A lone tryptophan sat on a strand at the heart of this site, with nonpolar and charged side chains nearby. The target was small ribosomal subunit protein bS6 from an unclassified Candidatus Pelagibacter, and the binder was a 117-residue nanobody.

Target: MKLYEHTIITKPNLTKSQLEEVHNSLKSLIEKNSGKIIKIEEWGMLNFSQPIKKTKKGFYSHLKIECPGENILELEKNESINSSILRFLTVKVKKHDLESNYFTLKNPQEGLTNKTKDNETK

Starting binder: QVQLQESGGGLVQAGGSLRLSCAASGSTISGFPVGWYRQAPGKQRELVAVILEDNTRYADSVKGRFTISRDNAKNTVYLQMDSLRPEDTAVYYCNAYDPLYTGERYWGQGTQVTVSS

The predicted pose of the binder on its target:
Amino acid sequence: MKLYEHTIITKPNLTKSQLEEVHNSLKSLIEKNSGKIIKIEEWGMLNFSQPIKKTKKGFYSHLKIECPGENILELEKNESINSSILRFLTVKVKKHDLESNYFTLKNPQEGLTNKTKDNETK
Amino acid sequence: QVQLQESGGGLVQAGGSLRLSCAASGSTISGFPVGWYRQAPGKQRELVAVILEDNTRYADSVKGRFTISRDNAKNTVYLQMDSLRPEDTAVYYCNAYDPLYTGERYWGQGTQVTVSS
């Protein structure tokens, strides 16, 4: 099991049903092989600093994931052929940064954070 | 690659105000989540405020006293700190996260804020 942070951007004109279908399909791929989603942050409709596929805005979702690496390979293959997805990025991390909970700032130290200090900086 | 530099810290009396700046260079942080954190002596670092586009959130301990804002033309994020208290004494750091291109989190070096009673 490894830790990943995954950001996707979907087209701005998806219906709620279409967006939910995209999210559900991604969840299914991530949860294979005992994978789990630690946290989902929906950042909402945001403007791009530079256009992506000639689109100036999109709906951002950010996922903090624990799963085998093969789940990520299948996830990205699925996303690359999905016409509703404008862009995606996966980063392998040593620990999730739950302290920078950008849209749910209830308690910086609360939640599913790994409270154990990880002193590995680059 | 983004580099962040904080400024605006200093010594101020309780009830006073300071304005912190987090200036970014290397590339634009427009569209990036940016947060202000603080770490007091002997305590863990805590998130104080966050901004993404026009959305802002604050820790309960500073709500109503601190205001985060951004100026995309200057590639800078600000933290206006009013009604300062001795317990606000800390080193203040800014952090930006690039979710689109690199997946990197960028930290500044920090600026000291000291509030005397």

Every structure and binding outcome here was computed, and none was measured. Numbering runs sequentially along each chain, not by an antibody scheme. Swaps were always made in the binder, on the best design so far, called the template.

## Design 1

L52V+Y97A+L100Y+Y101H altered CDR2 and CDR3. L52 had touched target W43, L46 and F103, while the CDR3 trio covered target I9, W43, Y60, H62 and R87. On the matter of these swaps, predicted binding suffered. No reliable pose emerged, though shrinking two side chains around target W43 may have cost packing.

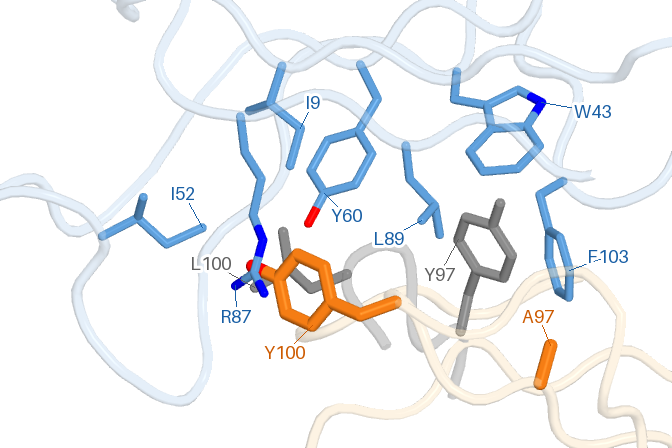
L100Y and Y97A near target W43 and R87, with old side chains gray, new ones orange and target residues blue. Dashes in these pictures mark polar contacts in a single prediction; some don't hold up in repeat predictions, and the text doesn't count them.

## Design 2

Y58R replaced a CDR2 tyrosine that had no consistent partner. Introducing it gave essentially no shift in predicted binding. The pose moved, but the arginine only grazed target E120, apparently too little to matter. The template stayed.

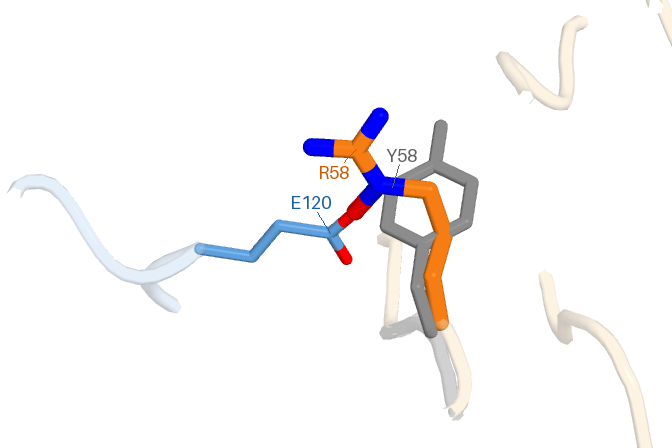
Y58R near target E120, with the old binder laid onto the new pose.

## Design 3

P33I+E53F+D54T+Y97W spanned all three CDRs. P33 had rested on target W43 and Y102, E53 on target L46, and Y97 on target W43 and H62; D54 lacked a regular partner. For this variant, we expected stronger binding than the template's, and it became the template.

In a shifted pose, I33 added target F103, W97 added target Y102, F53 lay along target N47, F48 and S49, and T54 brushed target N47. Binder L47 and V50 lost contacts. Broader hydrophobic packing probably helped, though no swap was isolated.

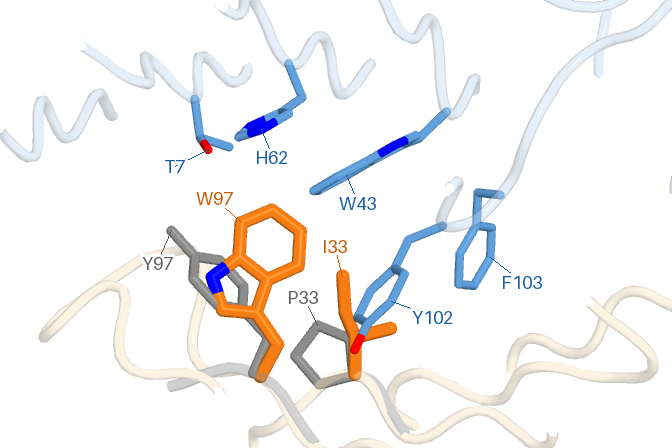
Y97W and P33I near target W43, Y102 and F103, with the old binder laid onto the new pose.

## Design 4

Before N55T+A96V+L100Y+T102S, N55 hydrogen-bonded to target N47, and L100 lay against target T7, I9, Y60 and R87. T102 skimmed target L89 and V91, and A96 had no lasting contact. Bottom line: much poorer predicted binding. The pose was uncertain; a disturbed hydrogen bond or crowding by tyrosine was plausible.

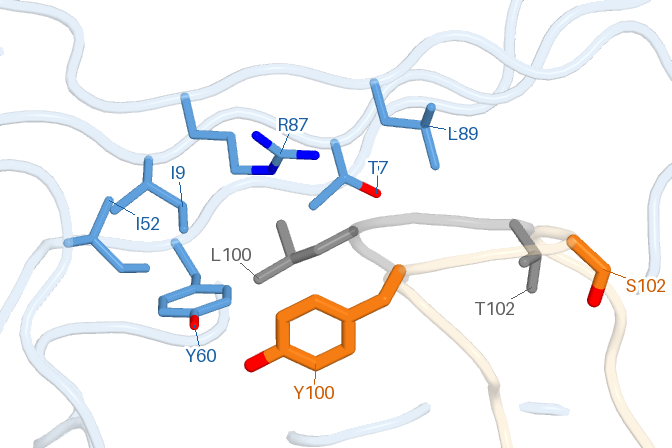
L100Y and T102S near target R87 and L89, overlaid on the earlier pose.

## Design 5

F32W+I33P+W97Y+T102S replaced I33 and W97, both on target W43 and Y102, along with two residues making little or no contact. As for these swaps, modelled binding suffered badly. No dependable pose remained. Losing the isoleucine's packing may have contributed, but the four effects were inseparable.

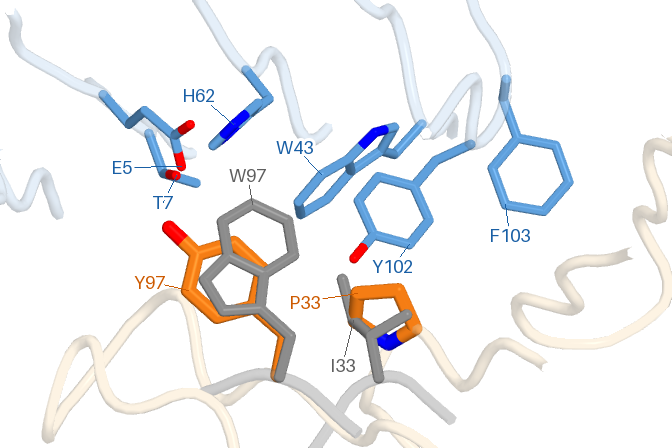
W97Y and I33P near target W43, H62 and Y102.

## Design 6

W97G removed the CDR3 indole that lay against target W43, H62 and Y102. Introducing it brought a large improvement in predicted binding, and a new template.

Glycine made no stable contact itself, but binder T102 now hydrogen-bonded to target E5 and met target H62 and Y102. Binder L100 and Y101 gained target L89, while a few contacts elsewhere lapsed. The bulky ring had probably kept CDR3 from settling this way.

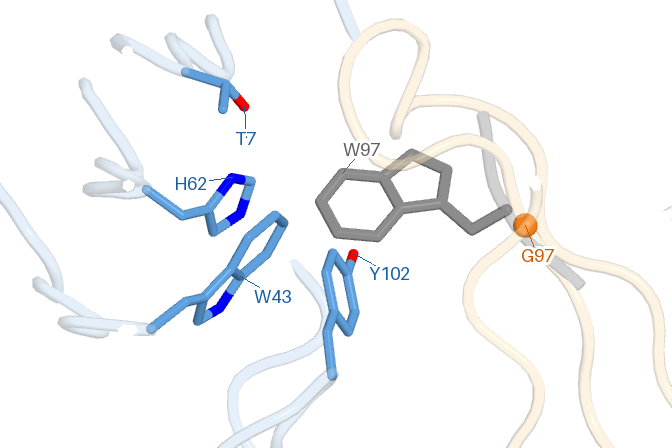
W97G near target W43, H62 and Y102.

## Design 7

I33L+T102V changed the isoleucine on target W43, Y102 and F103 and the threonine bonded to target E5. We expected this variant to bind far more weakly than the template.

L33 kept the same partners. V102 still packed, but without the bond to target E5, and binder P99 lost its backbone bond to target T7. Valine resembles threonine in shape but has no hydroxyl, making it the likelier cause.

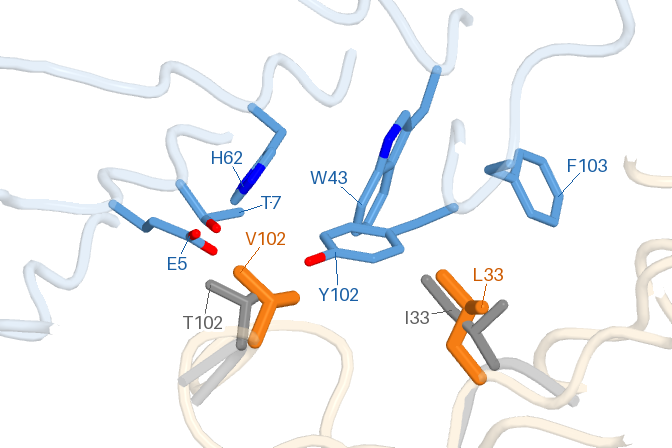
T102V and I33L near target E5, W43 and H62.

## Design 8

Before R57L+Y58T+L100W+Y101W, R57 bonded to the backbone of target W43, Y58 grazed target L105, and the CDR3 pair covered target T7, R87, L89 and V91. The computed bottom line was much poorer binding. No pose was trustworthy, but leucine cannot make arginine's side-chain bonds, and adjacent tryptophans may have been too bulky.

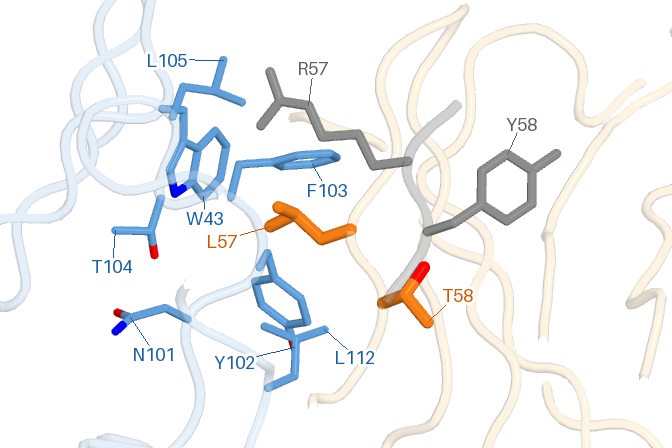
R57L and Y58T near target W43, F103 and L105.

## Design 9

L52I+F53N+Y101Q+R105Q replaced residues touching, respectively, target F103; F48 and S49; L89 and V91; and Y102. On this combination, predicted binding suffered heavily. The binder could not be placed reliably. Trading two aromatic rings for amides may have removed useful packing.

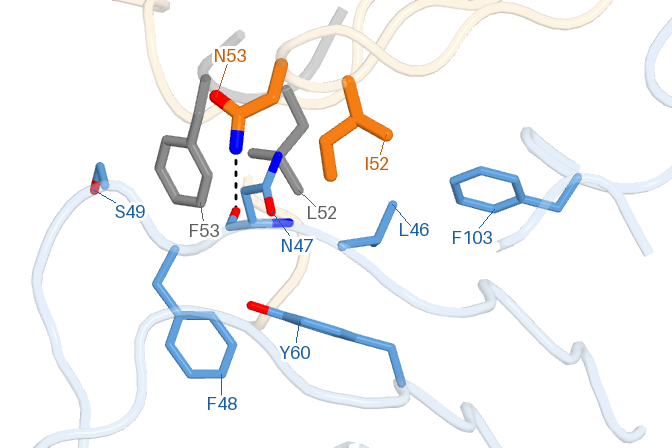
F53N and L52I near target F48, S49 and F103.

## Design 10

A59L+Y101N changed a CDR2 alanine that just reached target L105 and a CDR3 tyrosine on target L89 and V91. With both introduced, what we got was a large improvement in modelled binding, so the pair was carried forward.

L59 now nestled against target L105, binder N101 retained target V91, and binder D60 gained a backbone hydrogen bond with target N107. The longer aliphatic side chain plausibly secured this target loop, although neither swap was tested alone.

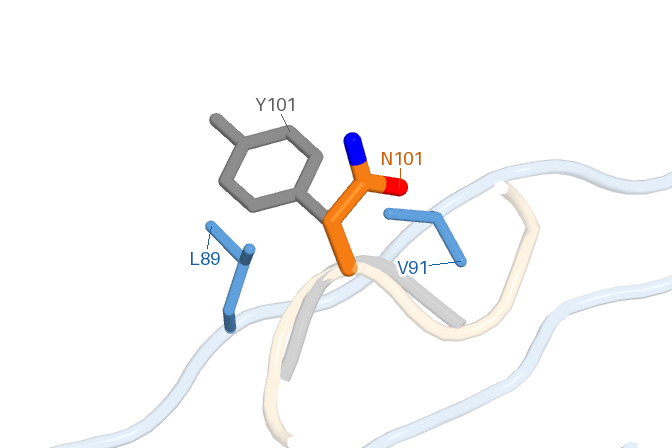
Y101N near target L89 and V91.

## Design 11

F53P replaced the CDR2 ring resting on target F48 and S49. Here we expected much weaker binding than the template's. No convincing pose appeared. Proline offers less surface and restricts the backbone, and either could have unseated the loop.

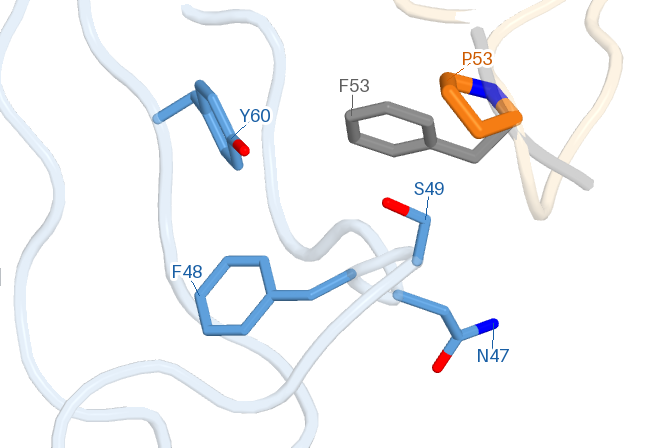
F53P near target F48 and S49, overlaid on the earlier pose.

## Design 12

T54I+N55S+R57K+Y58N rewrote the CDR2 stretch where N55 and R57 bonded to the target backbone at N47 and W43; the other two made only glancing contact. Bottom line on this set: far poorer predicted binding. The pose was unresolved, but the shorter serine and lysine may have missed those bonds.

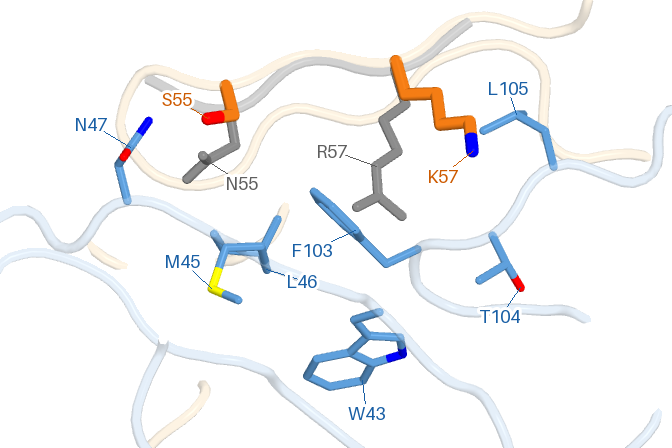
R57K and N55S near target W43 and N47, overlaid on the earlier pose.

## Design 13

F53L put an aliphatic side chain where the ring had met target F48 and S49. On the matter of F53L, computed binding suffered greatly.

Leucine kept both partners, yet binder L59 lost target L105, L100 lost target L89, and binder N101 traded target V91 for L89. The flat ring may have helped position the whole binder.

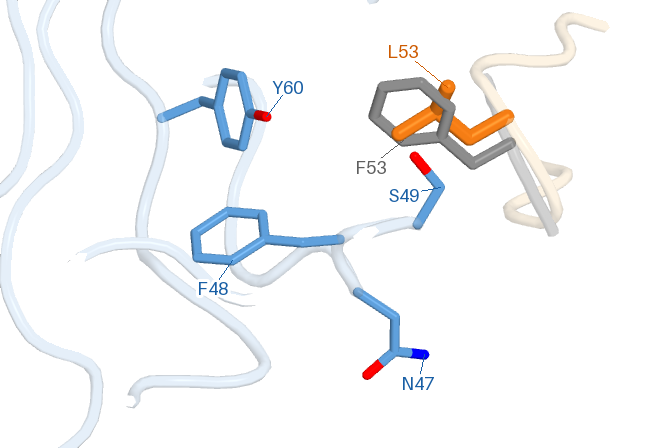
F53L near target N47, F48 and S49.

## Design 14

L52K+F53V+L59R+T102S changed three hydrophobic CDR2 residues on target F103, F48 and L105, plus the threonine bonded to target E5. Introducing them produced a steep decline in predicted binding. With no firm pose to inspect, placing charges against nonpolar partners was one likely reason.

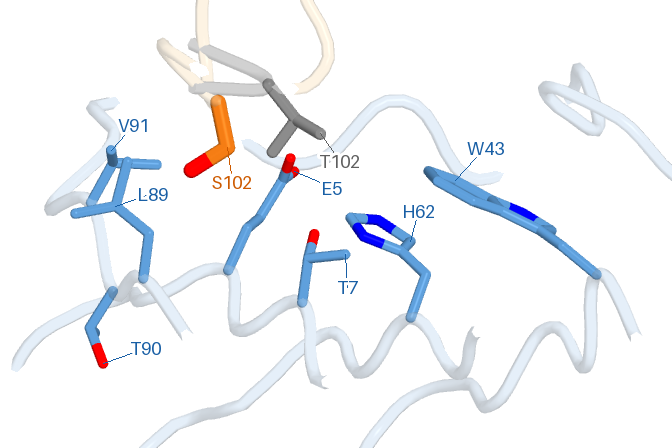
T102S near target E5 and H62, overlaid on the earlier pose.

## Design 15

I33P+L100W replaced the isoleucine on target W43 and F103 and the leucine on target T7, R87 and L89. For this pair, expected binding was far weaker than the template's. The pose was doubtful; proline may have reached too little, or tryptophan needed too much room.

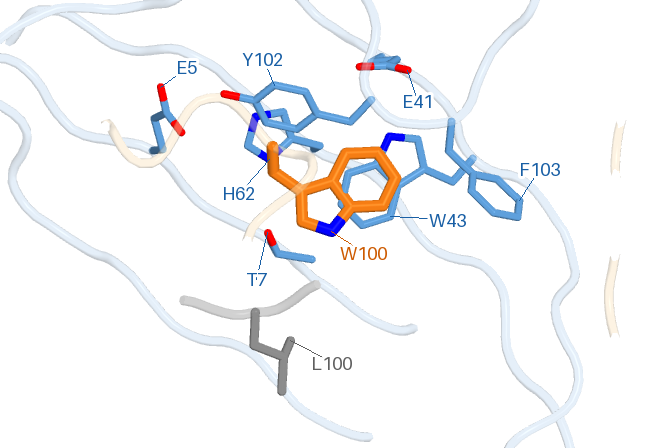
L100W near target T7, W43 and H62, overlaid on the earlier pose.

## Design 16

T102N changed only the threonine that bonded to target E5 and touched target H62 and Y102. The bottom line was much poorer modelled binding. No credible pose was found. Asparagine can also donate hydrogen bonds, so the position probably needed threonine's geometry as well as its polarity.

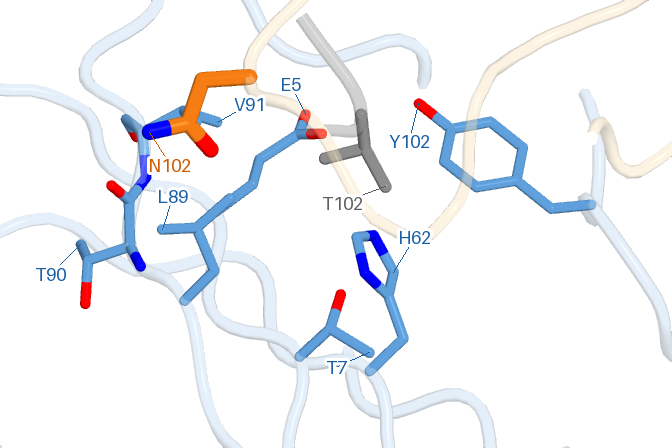
T102N near target E5, H62 and Y102, overlaid on the earlier pose.

## Design 17

Before I51V+P99R, I51 brushed target F103, and the backbone of P99 bonded to target T7. As for this pair, predicted binding suffered severely. Placement was uncertain, but proline may have held CDR3 in shape for that bond.

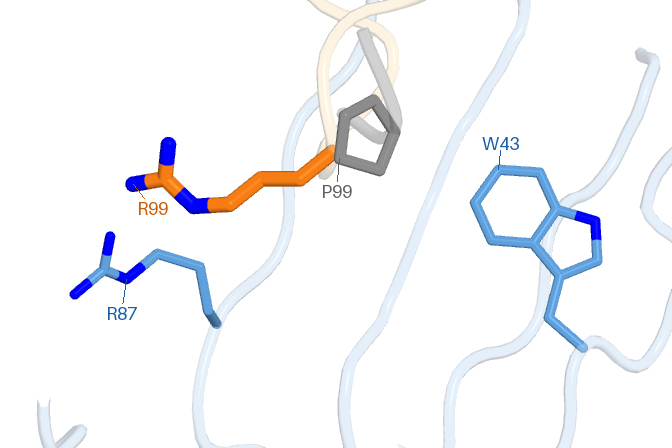
P99R near target W43 and R87.

## Design 18

N55D+L59V altered the asparagine bonded to the backbone of target N47 and the leucine on target L105. Introducing both gave a sharp decline in computed binding. No pose was reliable. Aspartate lacks the amide's hydrogen-bond donor and valine has less reach, so either could have been responsible.

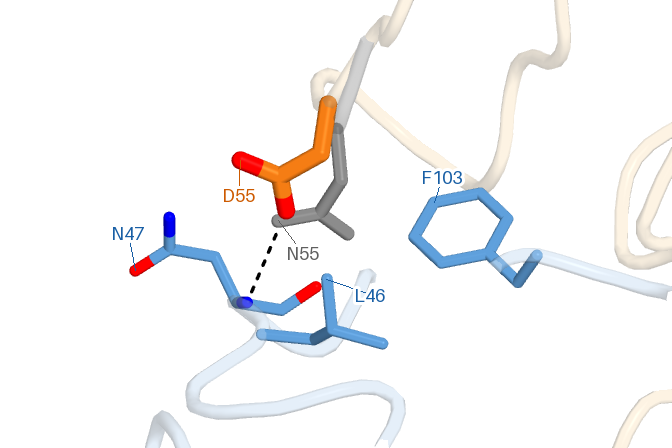
N55D near target L46, N47 and F103.

## What the predictions favored

Design 10 was the best overall, carrying P33I+E53F+D54T+A59L+Y97G+Y101N relative to the start. Its interface was confidently modelled and its predicted binding far stronger.

Final binder: QVQLQESGGGLVQAGGSLRLSCAASGSTISGFIVGWYRQAPGKQRELVAVILFTNTRYLDSVKGRFTISRDNAKNTVYLQMDSLRPEDTAVYYCNAGDPLNTGERYWGQGTQVTVSS

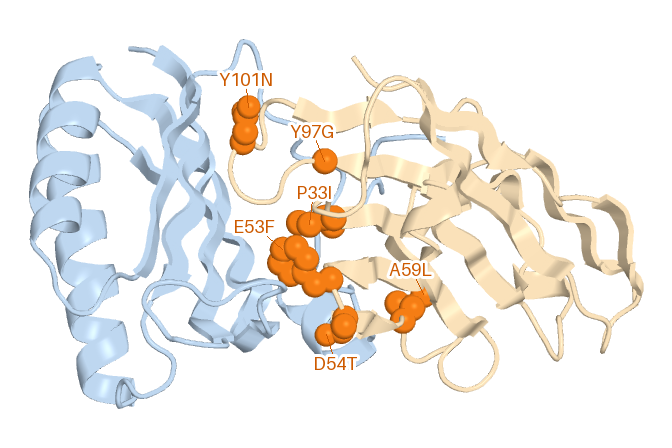
The final complex, with the target pale blue, the binder pale orange and side chains that differ from the start as orange spheres.

The predictions favored aliphatic cover for target W43, F103 and L105, supplied by binder I33, L47, V50, L52 and L59. They also favored hydrogen bonds to the target backbone from binder N55 and R57, and a CDR3 with P99 at target T7 and L100 against target R87 and L89. These preferences rested on contacts and combined swaps.

Single swaps gave the firmest guidance: binder phenylalanine at 53 against target F48 and S49, glycine rather than tryptophan at 97, and threonine at 102 facing target E5. The predictions argued against replacing those three, even conservatively, and more tentatively against large aromatics at binder position 100 or charges at 52 and 59.